User: The target is a transcriptional activator from Staphylococcus.

Target sequence: MDYRIKDLEKLKIVGIKRRFSNGREMQQGIPNFWQDVNDKQLTEQIIEKSNLKLSGILGICYMLDNGEMEYMIGVPTDKEVDNEESYDMLDLEAQTYIVFDAEGKVPQAVKETIAQIHQNVLPQLDVTIKQAPFFEHYLPGNTQSNDYITEIWMPISR

Starting nanobody: DVQLVESGGGLVQPGGSLRLSCAASGFTFKFYNMSWFRQAPGKEREFIGAINFDGSRTYYAVSEKGRFTISRDNSKNTLYLQMNSLRPEDTAVYYCAALPSVYPPGWVDDNTYWGQGTLVTVSS

Computed backbone of the complex, before any changes:
């Protein structure tokens, strides 16, 4: 499985976020969250705010200090938070990532790729996984296509 | 072959303490978040708590705060649950679970590795 190392500068992310009490609730809630955003056609509005430093849309998973967690659907932007506070903001700190391509239909290809990364790739590398936001980068295209590519961005240190 | 093997269960009197262990093999332990769950007779499996892949953070179900301590030793591929001040309602089969480091604590899907469980009975 091929991978690449990328350094990403600090980014401001604009989008919509949802808080979950635990991983079980997050697991159950993320599909409905995406569906809600898509049904309200917010994905197109979010993408229009992108500065294109990462083309497409991000699903960002991170932990809060109180043990809760948040999931954010967003894009990198140079714009400030909009009037009426209809959008959320997240500062994504500068980080080094190991990046993998998951080829196939979402979400199964992503789940299989994450399993392969942990079983077969990470053990052969001299990298340290960081406790920092991980994200999936959804490129433009049909997520139900066998040729679809999702990028998996995992924070690391050396 | 992935294996998670719990041990340390048994009969204990109310107010007692017990330490459970979960021995892991067949995968690289330090890349996985680890969790403890339990299932009492006739009830659904419930989350007890979790510890992240490097042991730097622990997460507990609100109901278990203060009585249970989760730890791990990555050099021994072992997860631990220290249980103090045990009560009859803590009687259950206790399971350890493993999931890749990107999944948050308490996450469960088809790819979660499970142990076989160890029975804890709290009774006079």
């Amino acid at each position: 499985m091929d991978y690449r190392i990328k350094d990403l500068e600090k980014l401001k992310i604009v989008g919509i976020k949802r808080r979950f009490s635990n991983g079980r609730e997050m697991q159950q809630g993320i599909p409905n969250f995406w569906q809600d955003v898509n049904d309200k056609q917010l994905t197109e509005q979010i993408i229009e705010k992108s500065n294109l430093k990462l083309s497409g849309i991000l699903g960002i998973c991170y932990m809060l200090d109180n043990g809760e967690m948040e999931y954010m659907i967003g894009v990198p932007t140079d714009k400030e938070v909009d009037n009426e506070e209809s959008y959320d903001m997240l500062d994504l700190e500068a980080q080094t990532y190991i990046v993998f391509d998951a080829e196939g239909k979402v979400p199964q290809a992503v789940k299989e790729t994450i399993a392969q990364i942990h079983q077969n790739v990470l053990p052969q590398l001299d990298v340290t996984i960081k406790q920092a936001p991980f994200f999936e980068h959804y490129l433009p295209g049909n997520t139900q296509s066998n040729d679809y590519i999702t990028e998996i961005w995992m924070p690391i240190s050396r | 072959d992935v294996q998670l093997v719990e041990s340390g269960g048994g009969l204990v009197q109310p107010g007692g303490s017990l330490r459970l262990s979960c021995a892991a093999s067949g995968f690289t332990f330090k890349f996985y978040n680890m969790s403890w769950f339990r299932q009492a007779p006739g009830k659904e499996r419930e989350f007890i708590g979790a510890i992240n892949f490097d042991g730097s953070r622990t997460y507990y179900a609100v109901s278990e705060k203060g009585r249970f301590t989760i730890s791990r030793d990555n050099s021994k591929n072992t997860l631990y649950l220290q249980m103090n001040s045990l009560r009859p309602e803590d009687t259950a089969v206790y399971y350890c679970a493993a999931l890749p480091s990107v999944y948050p604590p308490g996450w469960v899907d088809d790819n979660t590795y499970w142990g076989q469980g160890t029975l804890v009975t709290v009774s006079s």

Every structure and effect here comes from a computed prediction of the interface, not from measurement.

The binder's T28, in CDR1, grazes target P123. Is T28Y predicted to bind more strongly, more weakly or the same?

Advisor: More weakly, so the starting design remains the current lead. Y28 rests against target P123, and other contacts form, while binder P104 loses target G23. These shifts don't clearly explain the decline.

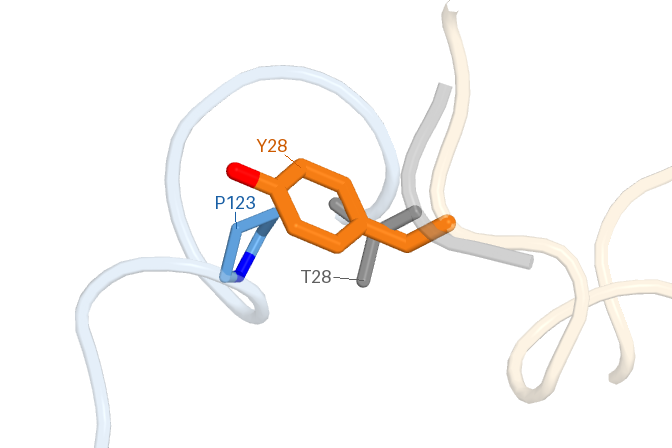
T28Y beside target P123, with the old side chain gray, the new one orange and target residues blue. Here and below, any dashes link polar atoms that lie close in one sampled model; the text counts only contacts that most of the models share.

User: In CDR2, F53 lies against target I129. I only have budget for variants that improve binding. Does F53M qualify?

Advisor: It doesn't; predicted binding goes down. Methionine still reaches I129, but a flexible chain probably fits there less well than a flat, rigid ring.

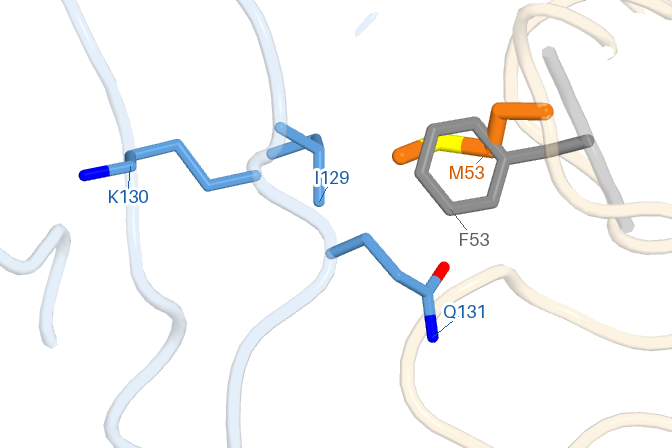
F53M with target I129, K130 and Q131.

User: P104, in CDR3, touches target G23 and M69. Is P104F a stronger binder?

Advisor: No, it is predicted to be far weaker. No reliable binding arrangement emerges. Phenylalanine may be too bulky here, or the loop may need proline's fixed bend.

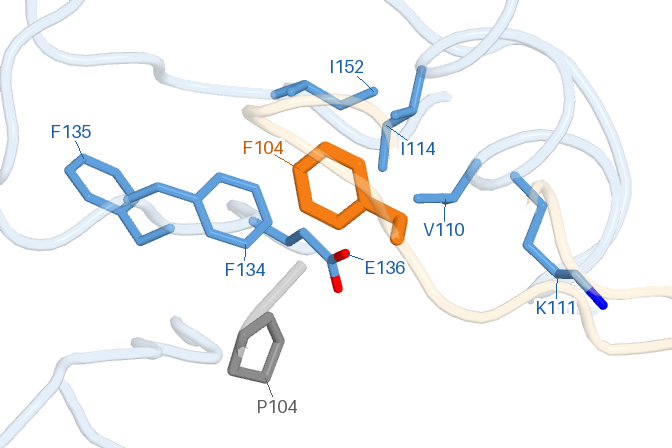
P104F overlaid on the earlier pose, with target residues including I114, F134 and E136.

User: CDR1's F31 sits against target L122, P123 and I129. Does F31Y damage the interface?

Advisor: No, it is expected to benefit binding, and it becomes the current lead. Y31 keeps those contacts and hydrogen-bonds to the target backbone at L122 and V127, while binder K30 gains a salt bridge with target D126. The extra contacts plausibly seat CDR1 better, though other side chains might achieve that differently.

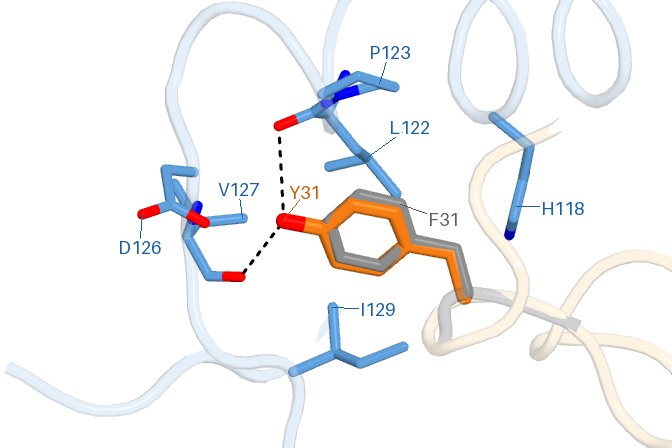
F31Y with target L122, P123, D126, V127 and I129.

User: Its neighbour Y32 leans on target H118. By your best estimate, does Y32I strengthen, weaken or preserve binding?

Advisor: It weakens it greatly, by this prediction. The binder can't be placed with confidence. A branched aliphatic side chain may be a poor replacement for a ring against histidine.

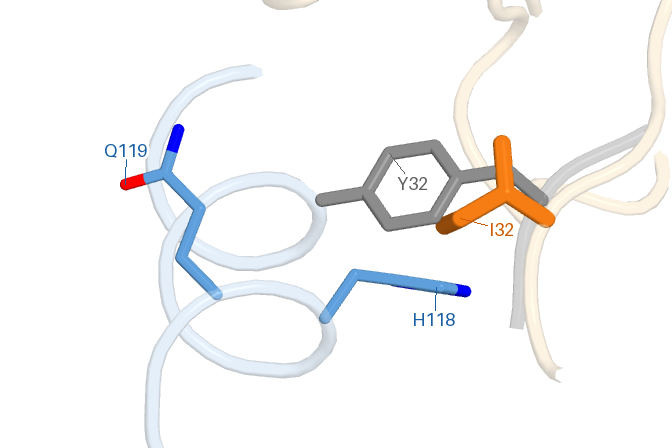
Y32I overlaid on the earlier pose, with target H118 and Q119.

User: CDR3's P100 contacts target I114 and H118. Which bin does P100Q go in: stronger, weaker or unchanged?

Advisor: Much weaker, as modelled, with no dependable pose. Glutamine is longer and polar, and probably sacrifices both compact packing and proline's restraint on the loop.

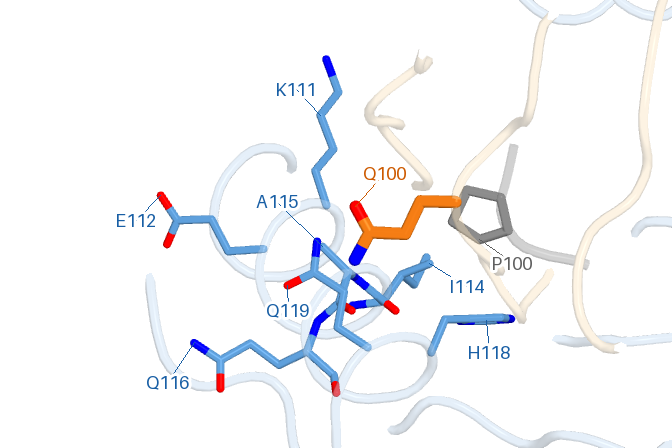
P100Q overlaid on the earlier pose, with target residues including I114, A115 and H118.

User: Binder F53 now touches target Q131 as well as I129. Does F53N make the cut as an improvement?

Advisor: It doesn't; predicted binding falls sharply. N53 hydrogen-bonds to Q131, but both it and binder Y31 lose I129. The polar bond apparently can't repay the lost hydrophobic packing.

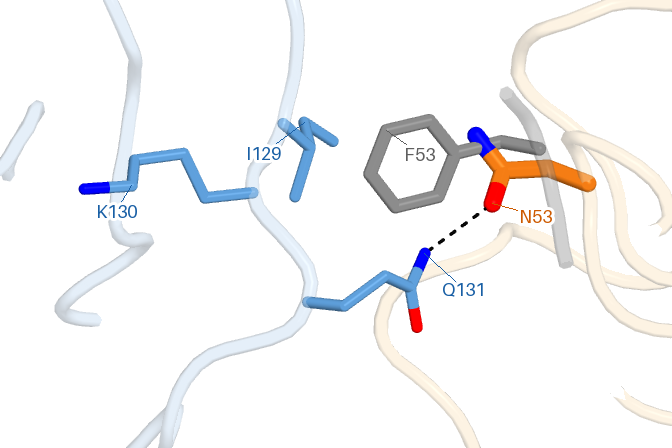
F53N with target I129, K130 and Q131.

User: F53Q replaces that same ring on target I129 and Q131 with a longer amide. Is it a stronger binder?

Advisor: No, it is computed to be much weaker. Q53 hydrogen-bonds to the backbone of I129 but gives up the packing. Both amides fare worse than methionine, suggesting that this spot needs nonpolar surface.

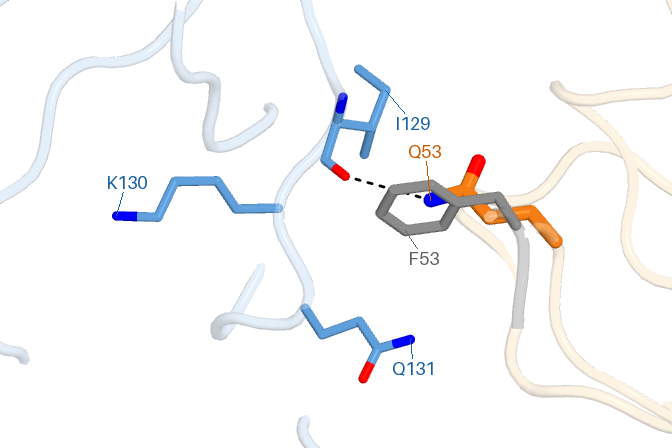
F53Q with target I129, K130 and Q131.

User: W107, in CDR3, covers target M26, Q27 and I30. Can you tell me whether W107H harms the interface?

Advisor: Yes, predicted binding suffers badly, and the pose becomes uncertain. Histidine is probably too small and polar to cover this largely hydrophobic stretch of helix.

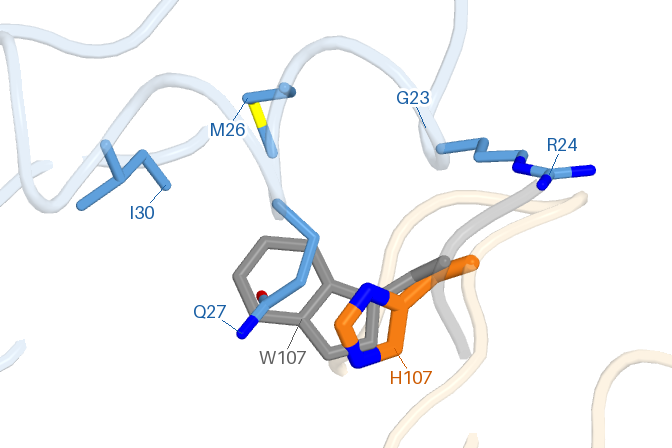
W107H with target residues including M26, Q27 and I30.

User: CDR3's S101 hydrogen-bonds to target H118 through both backbone and side chain. Would S101N strengthen, weaken or preserve binding?

Advisor: It is expected to weaken it severely. There is no trustworthy pose to inspect, but the larger amide may not fit where serine makes its paired bonds.

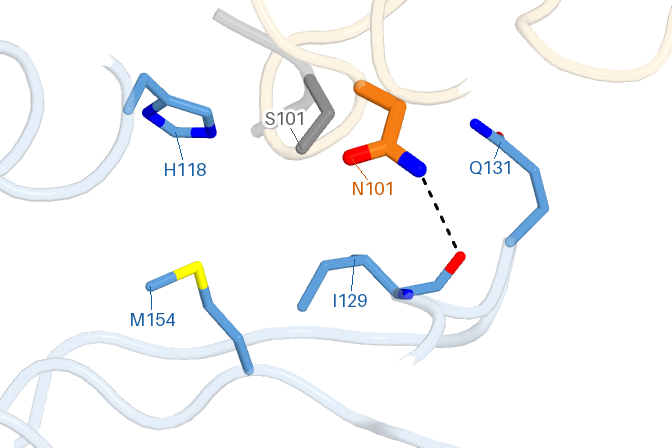
S101N with target H118, I129, Q131 and M154.

User: Next along the loop, V102 nestles among target I114, H118, F134 and M154. Sort V102T: stronger, weaker or no change?

Advisor: Stronger, by prediction, so it joins F31Y in the current lead. T102 touches H118 and M154. Elsewhere, binder framework residue F47 gains target N22 and R24, and binder Y59 gains target M69, though some other contacts lapse. Threonine keeps valine's branched shape but shows no new hydrogen bond to the target, so the benefit may come from a subtle reseating of the binder.

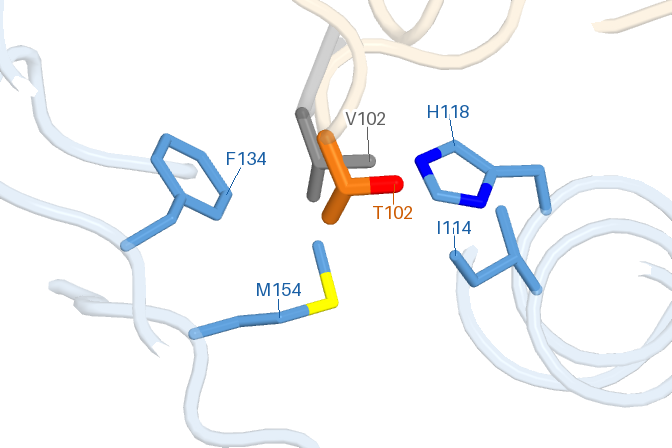
V102T with target I114, H118, F134 and M154.

User: V108, in CDR3, hydrogen-bonds through its backbone to target Q27. If I only pay for improvements, is V108G worth it?

Advisor: It isn't; modelled binding drops steeply. The backbone bond survives, but binder F47, Y59 and P104 lose target R24, M69 and M26, respectively. Glycine probably loosens the loop and disturbs the surrounding fit.

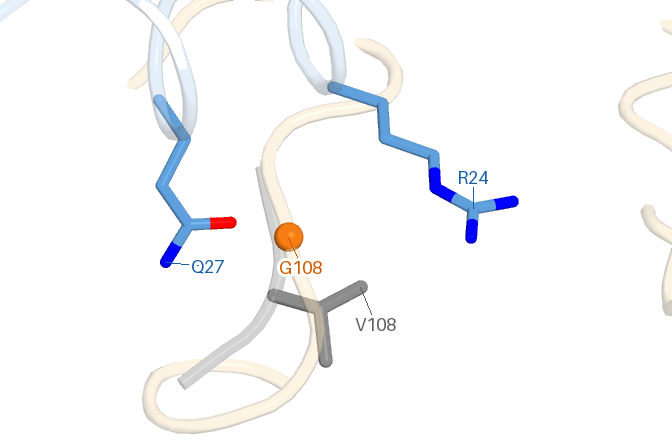
V108G with target R24 and Q27.

User: CDR3's P105 rests on target M63 and shares a backbone hydrogen bond with target G23. Does P105G bind more strongly?

Advisor: No, far more weakly in the prediction. The bond to G23 remains, but the M63 contact goes, and binder T102 loses target H118. Proline's ring likely supplies both packing and stiffness.

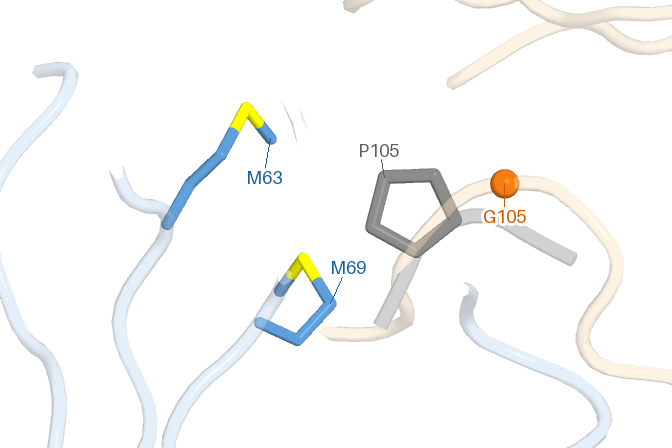
P105G with target M63 and M69.

User: Binder Y31 bonds to the backbone of target L122 and V127 and lies against L122, P123 and I129. Does Y31I damage the interface?

Advisor: No, binding is predicted to hold about level, and the current lead keeps Y31. Isoleucine retains the packing and adds target H118, but the hydrogen bonds and binder K30's salt bridge disappear. Those polar links therefore seem replaceable, perhaps by broader packing.

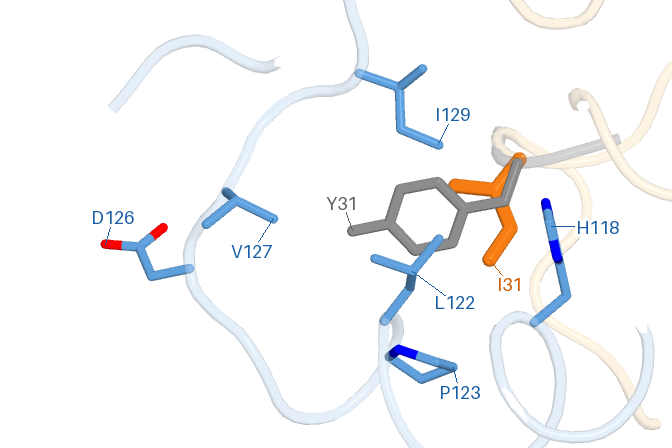
Y31I with target residues including H118, L122, P123 and I129.

User: In the current lead, CDR2's R57 hydrogen-bonds to target L64's backbone and forms a salt bridge with target D65. What is your estimate for R57S: strengthened, weakened or preserved?

Advisor: Greatly weakened, by this prediction. S57 makes no consistent contact with the target, presumably because it lacks arginine's reach and charge.

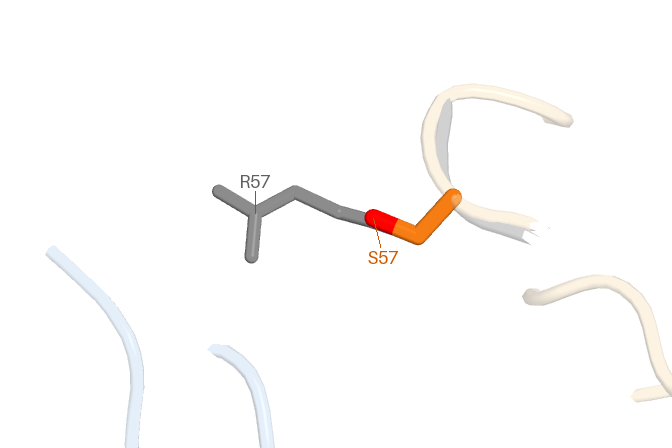
R57S with the old binder overlaid on the new pose and no target residue near enough to draw.

User: N52, also in CDR2, only brushes target Q131. Would you class N52Y as stronger, weaker or unchanged?

Advisor: Far weaker, as computed. Y52 presses against target M63 and Q131, and other contacts appear, but binder Y59 loses target G67 and M69. The large ring may displace a neighbour that already fits well.

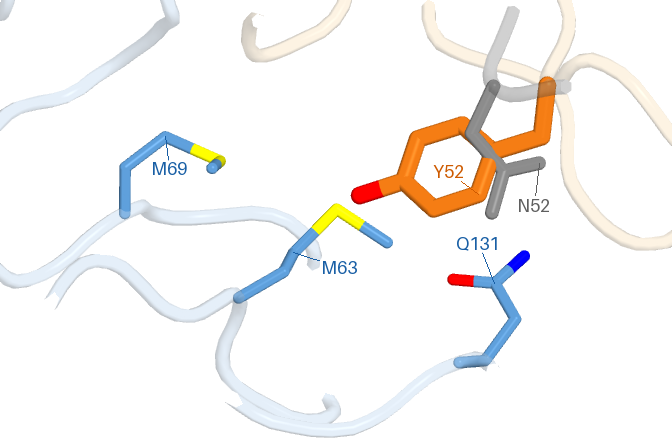
N52Y with target M63, M69 and Q131.

User: The binder's N111, in CDR3, makes glancing contact with the target's K111. Does N111D qualify for my budget?

Advisor: It qualifies; predicted binding goes up, and it enters the current lead. D111 itself still only skims the lysine, but binder D109 now settles against it and forms a salt bridge. The added negative charge may help draw the lysine toward the loop.

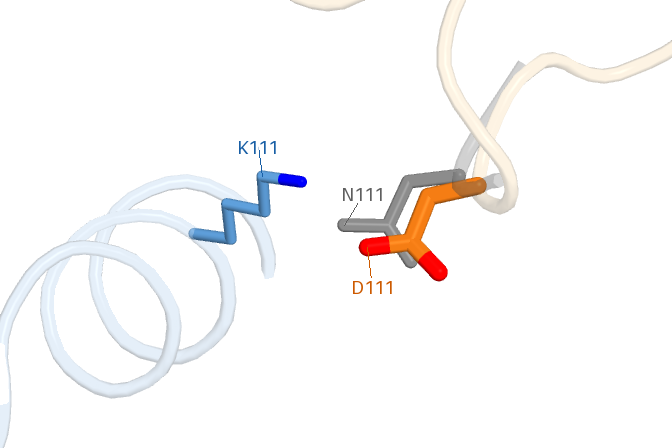
Binder substitution N111D with target K111.

User: Which design comes out best overall?

Advisor: The one carrying F31Y/V102T/N111D, which is predicted to bind far better than the start, with a confidently modelled interface.

Final sequence: DVQLVESGGGLVQPGGSLRLSCAASGFTFKYYNMSWFRQAPGKEREFIGAINFDGSRTYYAVSEKGRFTISRDNSKNTLYLQMNSLRPEDTAVYYCAALPSTYPPGWVDDDTYWGQGTLVTVSS

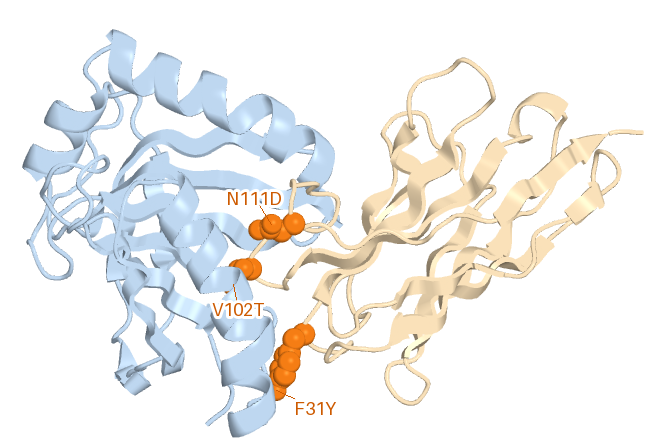
The whole final complex, with the target pale blue, the binder pale orange and the F31Y/V102T/N111D side chains as orange spheres.

User: What does this target want from a binder?

Advisor: The predictions favor a precisely shaped CDR3 at the core of the interface. That means prolines at 100, 104 and 105, a small serine at 101 to bond with target H118, threonine over valine at 102, and a broad tryptophan at 107 against target M26, Q27 and I30. Aspartates at 109 and 111 suit the nearby target K111.

Around that core, they favor tyrosine or isoleucine at binder position 31, aromatic rings at 32 and 53 for target H118 and I129, and a long, positive arginine at 57.

They disfavor glycine at binder positions 105 and 108, amides at 53, 100 and 101, and bulky rings at 28, 52 and 104. A new contact seems to be worth little when it costs existing packing or loop shape.